# Designing a minibinder against a Symbiodiniaceae protein-tyrosine-phosphatase

A histidine sits on an accessible β-strand of this Symbiodiniaceae protein-tyrosine-phosphatase, in the middle of the site where a 64-residue minibinder is modelled to dock. All structures and changes in binding described here are computer predictions, not measurements.

Target sequence: MGSFPSHLPASNQLSPDEEKNYLSKVYSQLRQADWQHRPAPQPALLCDWGLYVGGLNEASDAALMQDLDIRAIVNTASSMCIYTPRGAVPPSEMRLLHIDADDSDYPLLEKHFEAFEHFVSEAKANGWKTLVHCQAGMNRSTGLCVAYLIHSEHLRLMEAIHLVVERRGLVLTNPSFVKQLVRLAHKEHLLD

Starting binder: ERVVFKEKSEKGILLIVAINKYDLVVVRIYDPSRNVKGLPVFIGVYSKEKEERAIKFFERVIHQ

That histidine is the target's H98. The binder's fourth strand runs alongside it, with V41, I43 and V45 making backbone hydrogen bonds to the target's L96, H98 and D100. Binder loops reach the target's R95, E114 and W128, and the binder's helix lies against target I82. Every mutation is in the binder, and each variant is compared with the baseline, the best design so far.

## 1. Positions 24 and 43

Changing L to F at position 24 and I to V at position 43 scores far below the baseline. Binder L24 originally rests against target K111, while I43 pairs with the target strand and leans on its L97. Phenylalanine adds bulk and valine shortens the reach toward L97, but with no reliable pose for the variant, neither can be singled out.

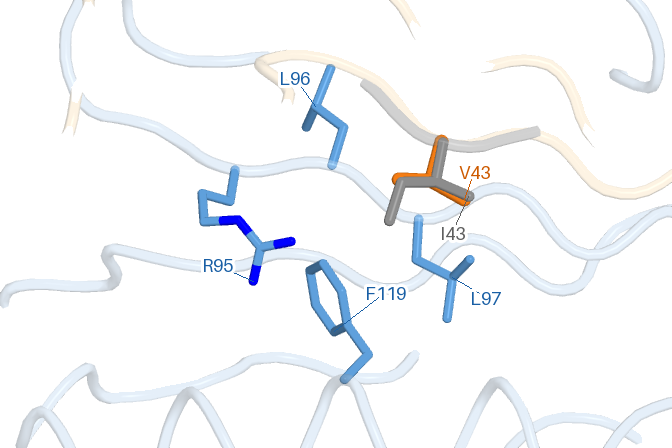
I to V at position 43, overlaid on the earlier pose near target R95, L96, L97 and F119, with the old side chain gray, the new one orange and target residues blue. In every panel, a dashed line is a polar contact in that particular model; the text goes by what most predictions agree on, which may be fewer bonds.

## 2. Positions 22 and 44

With Y to H at position 22 and G to D at position 44, the variant scores far below the baseline. Binder Y22 hydrogen-bonds to target E114, and G44 only grazes target H98. Histidine may be too short to replace tyrosine, and aspartate may crowd the paired strands. The new placement is too uncertain to tell.

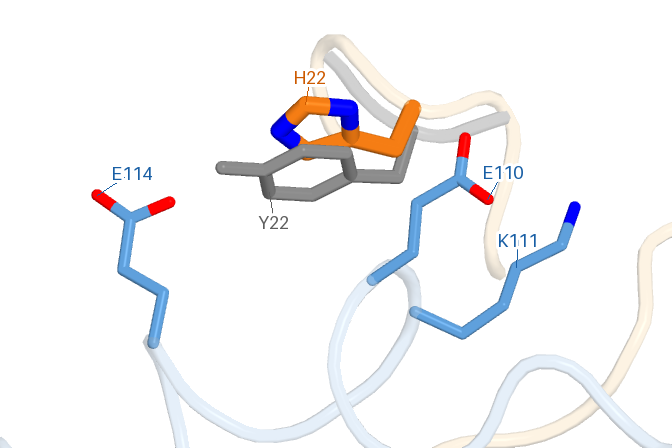
Y to H at position 22, overlaid on the earlier pose near target E110, K111 and E114.

## 3. Positions 46 and 53

Y to G at position 46 and R to F at position 53 together score far below the baseline, leaving no dependable pose. Binder Y46 hydrogen-bonds to target H98 and lies against H98 and D100, whereas R53, on the helix, just brushes target C81. Removing the tyrosine ring is the likelier cost, since glycine also tends to destabilize strands.

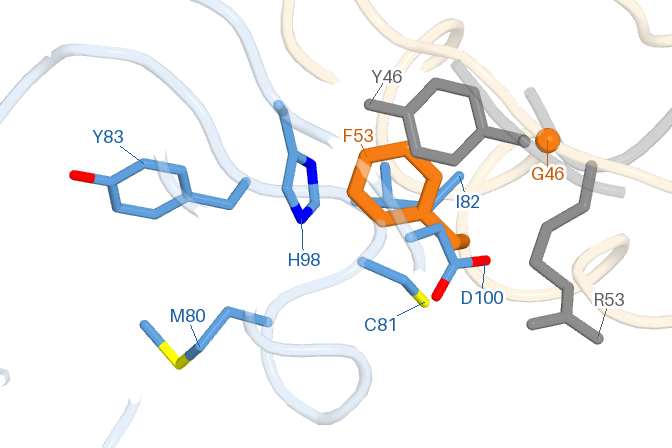
Y to G at position 46 and R to F at position 53, overlaid on the earlier pose near target M80, C81, H98 and D100.

## 4. Positions 39 and 43

The variant with L to Q at position 39 and I to M at position 43 scores far below the baseline. Binder M43 keeps the backbone bonds and the contact with target L97. Q39, however, loses the leucine's packing against target R95 and W128 and only skims R95 and E122. Binder P40 also loses its backbone bond to R95. This suggests that a polar amide suits the patch poorly, though methionine may contribute.

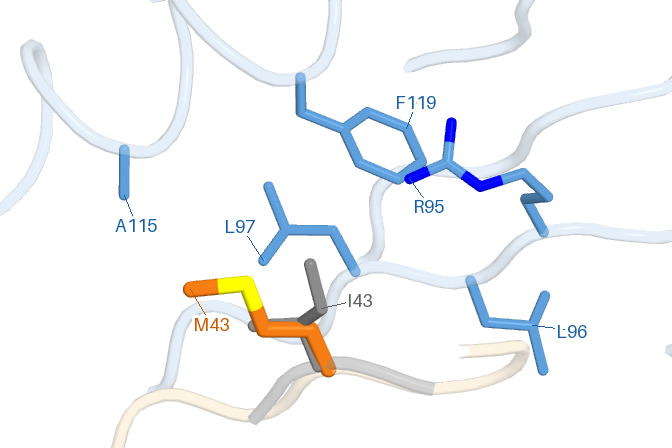
I to M at position 43, with target L96, L97, A115 and F119.

## 5. Positions 24 and 36

Combining L to D at position 24 with V to T at position 36 scores above the baseline, and both mutations are carried forward. Where leucine only rested against target K111, binder D24 forms a salt bridge with it. T36 keeps valine's contacts with target E93 and R95 but leaves W128, and binder Y46 stops packing against target D100. The new charge pair is a plausible source of the gain, although neither mutation is tested alone.

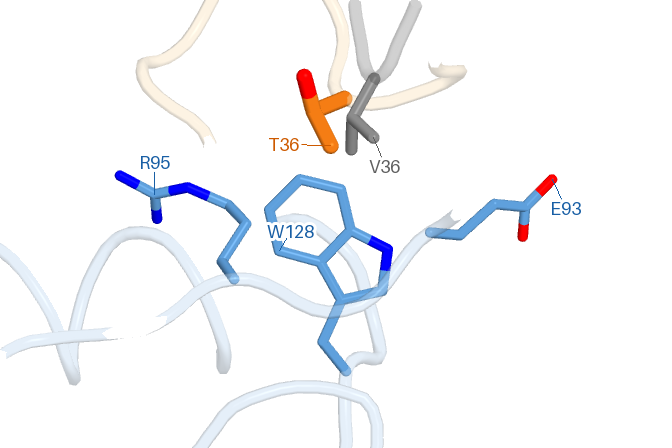
V to T at position 36, with target E93, R95 and W128.

## 6. Positions 21 and 44

K to A at position 21, paired with G to Q at position 44, scores far below the new baseline. Alanine cannot make binder K21's salt bridge to target E114. Glutamine, like aspartate earlier, adds a side chain close to target H98, where there may be little room. No trustworthy pose emerges to separate these explanations.

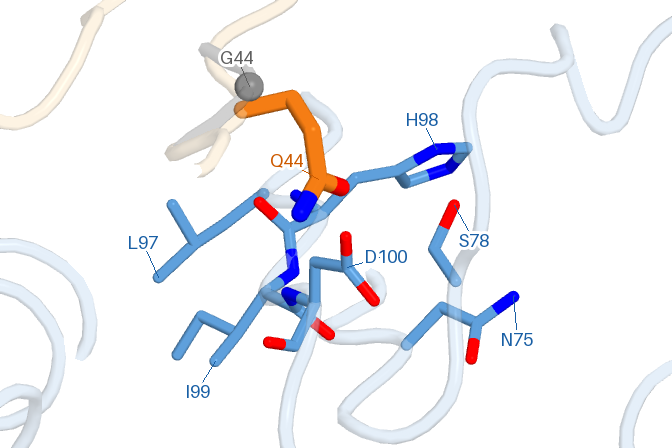
G to Q at position 44, overlaid on the earlier pose near target L97, H98, I99 and D100.

## 7. Positions 22 and 24

Mutating Y to R at position 22 and D to F at position 24 gives a variant that scores far below the baseline, with no settled position on the target. Binder Y22's hydrogen bond to target E114 and D24's salt bridge to target K111 are both at stake. Arginine could in principle pair with E114, but phenylalanine cannot balance K111, and the added positive charge may repel that lysine.

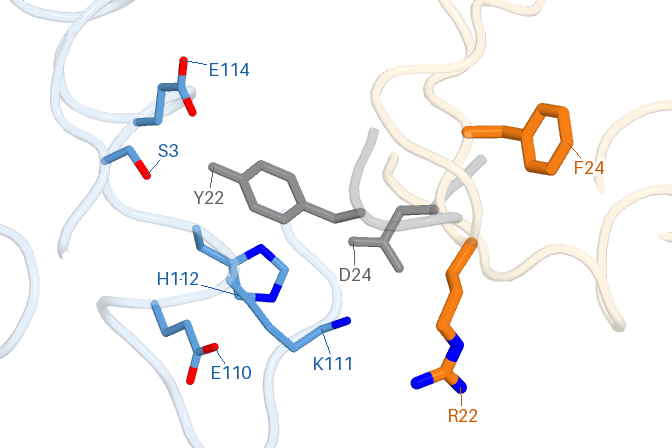
Y to R at position 22 and D to F at position 24, overlaid on the earlier pose near target E110, K111 and E114.

## 8. Positions 40 and 57

When P to Y at position 40 accompanies F to M at position 57, the design scores far below the baseline and its docking is uncertain. Binder P40 makes a backbone hydrogen bond to target R95, and F57 lies against target M80 and C81. Proline's rigidity may shape the entry to the binder's fourth strand, while flexible methionine may cover the target loop less well than a ring.

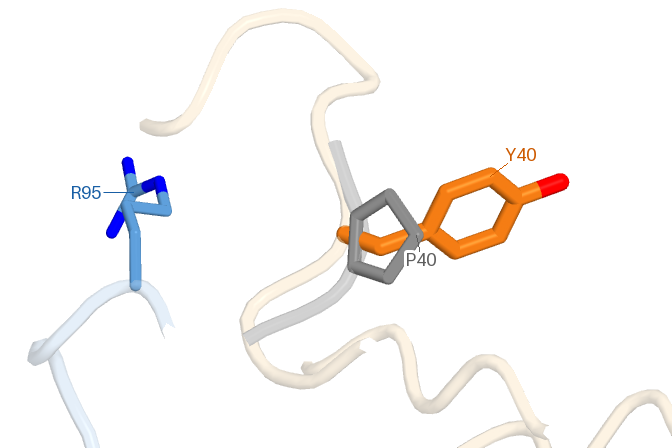
P to Y at position 40, beside target R95.

## 9. Positions 43 and 61

I to R at position 43 plus V to I at position 61 scores far below the baseline. In the baseline, binder I43 nestles against target L97 and F119, and V61 touches target I82. The variant has no reliable pose, but a charge among those nonpolar residues seems more disruptive than one extra carbon at position 61.

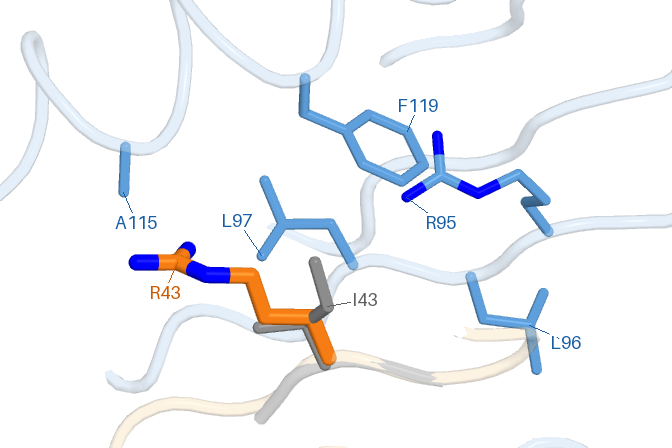
I to R at position 43, overlaid on the earlier pose near target L97, A115 and F119.

## 10. Positions 34 and 58

Two conservative mutations, R to K at position 34 and F to L at position 58, score far below the baseline. Binder R34 hydrogen-bonds to the backbone of target S92, whereas K34 moves to E93 without that bond. L58 gives up phenylalanine's hold on target M80 and I82. Binder F42 also leaves I82, and Y46 and K50 leave M80. New contacts from binder Y22 to target K111 and from K50 to target D100 apparently do not compensate.

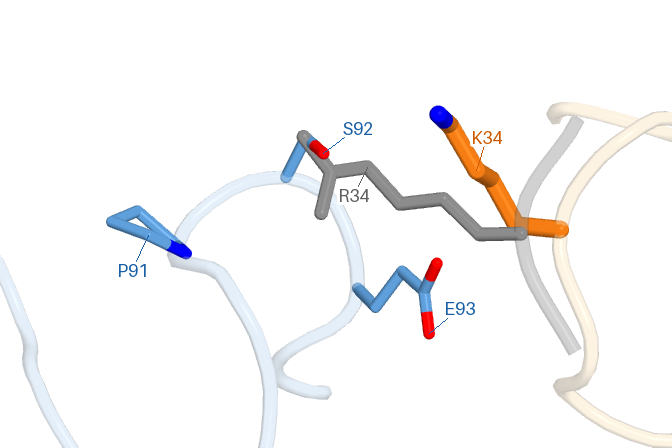
R to K at position 34, with target P91, S92 and E93.

## 11. Positions 34 and 54

Introducing R to L at position 34 and A to W at position 54 scores below the baseline. Binder L34 still touches target S92 but cannot hydrogen-bond to it. A54 sits against target M80, yet the much larger W54 finds no lasting contact. Binder Y46, K50 and F57 all lose M80 too, with Y46 returning to target H98 and D100. Tryptophan may be too large to let the helix settle against M80.

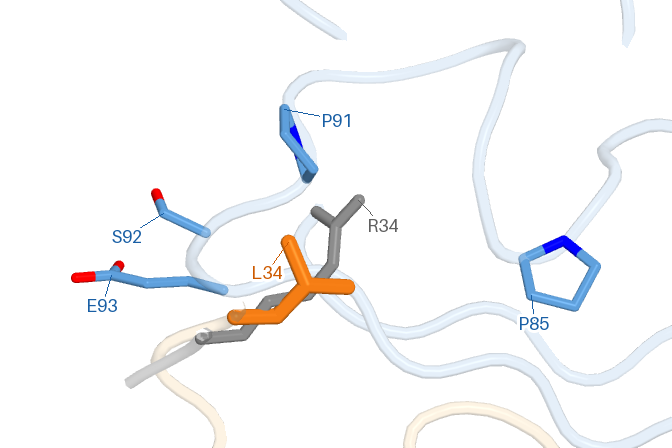
R to L at position 34, with target P91, S92 and E93.

## 12. Positions 39 and 46

The pair L to N at position 39 and Y to K at position 46 scores far below the baseline and cannot be placed with confidence. Binder L39 lies among target R95, E122 and W128, and Y46 rests on target M80. Both mutations trade a good packing surface for a more polar one, and asparagine may share glutamine's difficulty at position 39.

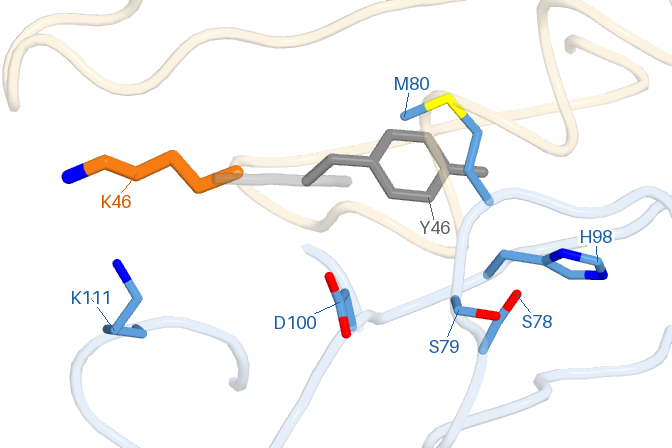
Y to K at position 46, overlaid on the earlier pose near target M80, H98 and D100.

## 13. Positions 24 and 35

With D to W at position 24 and N to E at position 35, the design scores far below the baseline and lacks a credible pose. Tryptophan removes the binder's salt bridge to target K111 and, like phenylalanine, may be too bulky there. Binder N35 touches target E93, so glutamate could bring two negative charges together.

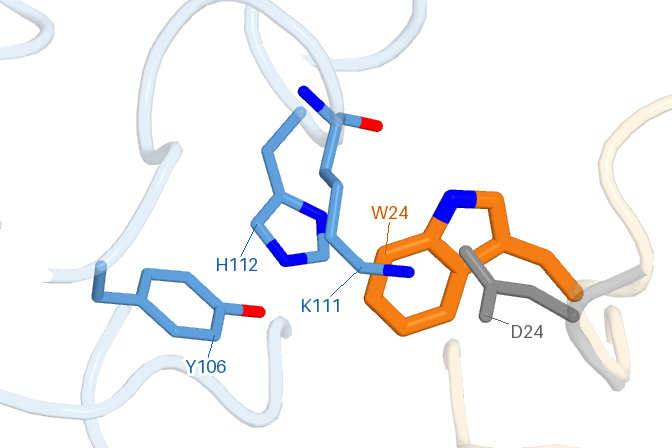
D to W at position 24, overlaid on the earlier pose near target Y106, K111 and H112.

## 14. Positions 35 and 46

N to I at position 35 combined with Y to S at position 46 scores far below the baseline. Isoleucine puts a nonpolar group beside target E93, and serine is probably too short to reach target M80 as binder Y46 does. The pose is unresolved, but glycine, lysine and serine at position 46 all fit the inference that the ring matters.

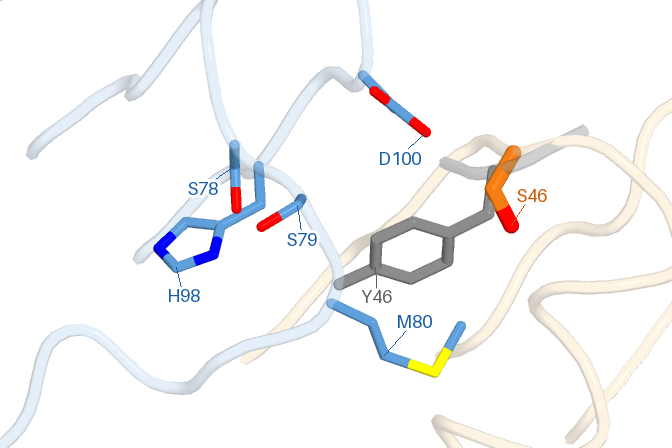
Y to S at position 46, overlaid on the earlier pose near target M80, H98 and D100.

## 15. Positions 42 and 43

Making F to L at position 42 and I to D at position 43 yields a variant that scores far below the baseline, without a convincing pose. Binder F42 spans target I82, L96 and H98, which leucine may cover less fully. Aspartate is a poor strand former and would place a charge against target L97 and F119, where binder I43 packs.

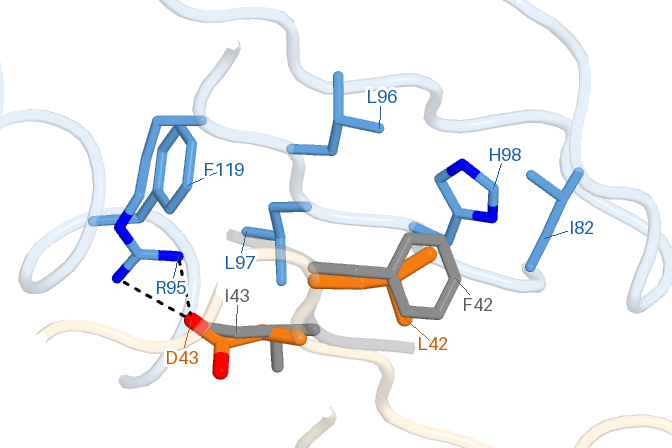
F to L at position 42 and I to D at position 43, with target I82, L96, L97, H98 and F119.

## 16. Positions 17 and 45

V to I at position 17 together with V to I at position 45 scores above the baseline, and both mutations are kept. Binder I45 preserves the backbone bonds to target H98 and D100 and now also reaches L97, while binder F42 and V61 lose contact with target I82. Position 17 has no persistent target contact either way. Extra packing on a strand-friendly side chain may explain the gain, though position 17 could act through the binder's fold.

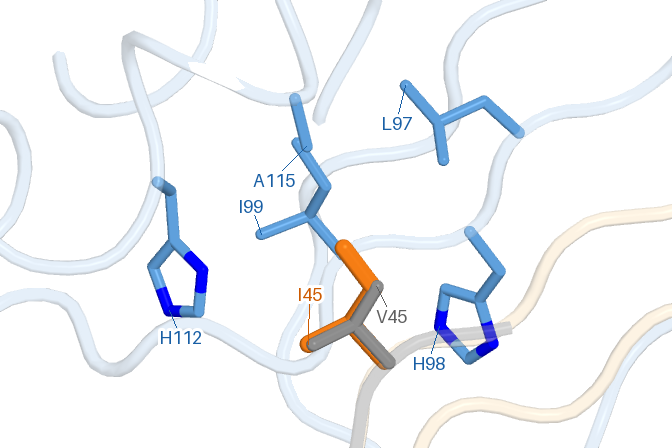
V to I at position 45, with target L97, H98, I99, H112 and A115.

## The best design and what the target favors

The best design comes from variant 16. It carries I17, D24, T36 and I45, scores far above the starting binder and has a confidently predicted interface.

Final binder: ERVVFKEKSEKGILLIIAINKYDDVVVRIYDPSRNTKGLPVFIGIYSKEKEERAIKFFERVIHQ

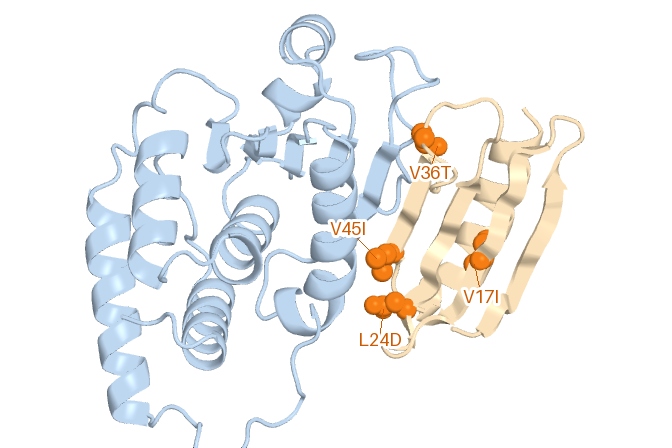
The final complex, with the target pale blue, the binder pale orange and side chains that differ from the start as orange spheres.

Because mutations come in pairs, preferences at single positions remain inferences. The predictions favor a binder strand that pairs with target L96, H98 and D100. Along it, they prefer isoleucine at binder positions 43 and 45 against target L97, aromatic rings at 42 and 46 beside target H98, and glycine at 44.

On one flank, they favor complementary charges, with binder K21 facing target E114 and D24 facing target K111, and a hydrogen-bonding Y22 between them. On the other, they favor binder F57 and F58 against target I82 and a small residue at 54. In the binder loop, they prefer R34 by target S92, a nonpolar L39 against target R95 and W128, and P40 leading into the strand.

The predictions disfavor large aromatics at binder position 24, polar amides at 39, side chains at 44, loss of the ring at 46 and every tested replacement for I43, charged or not.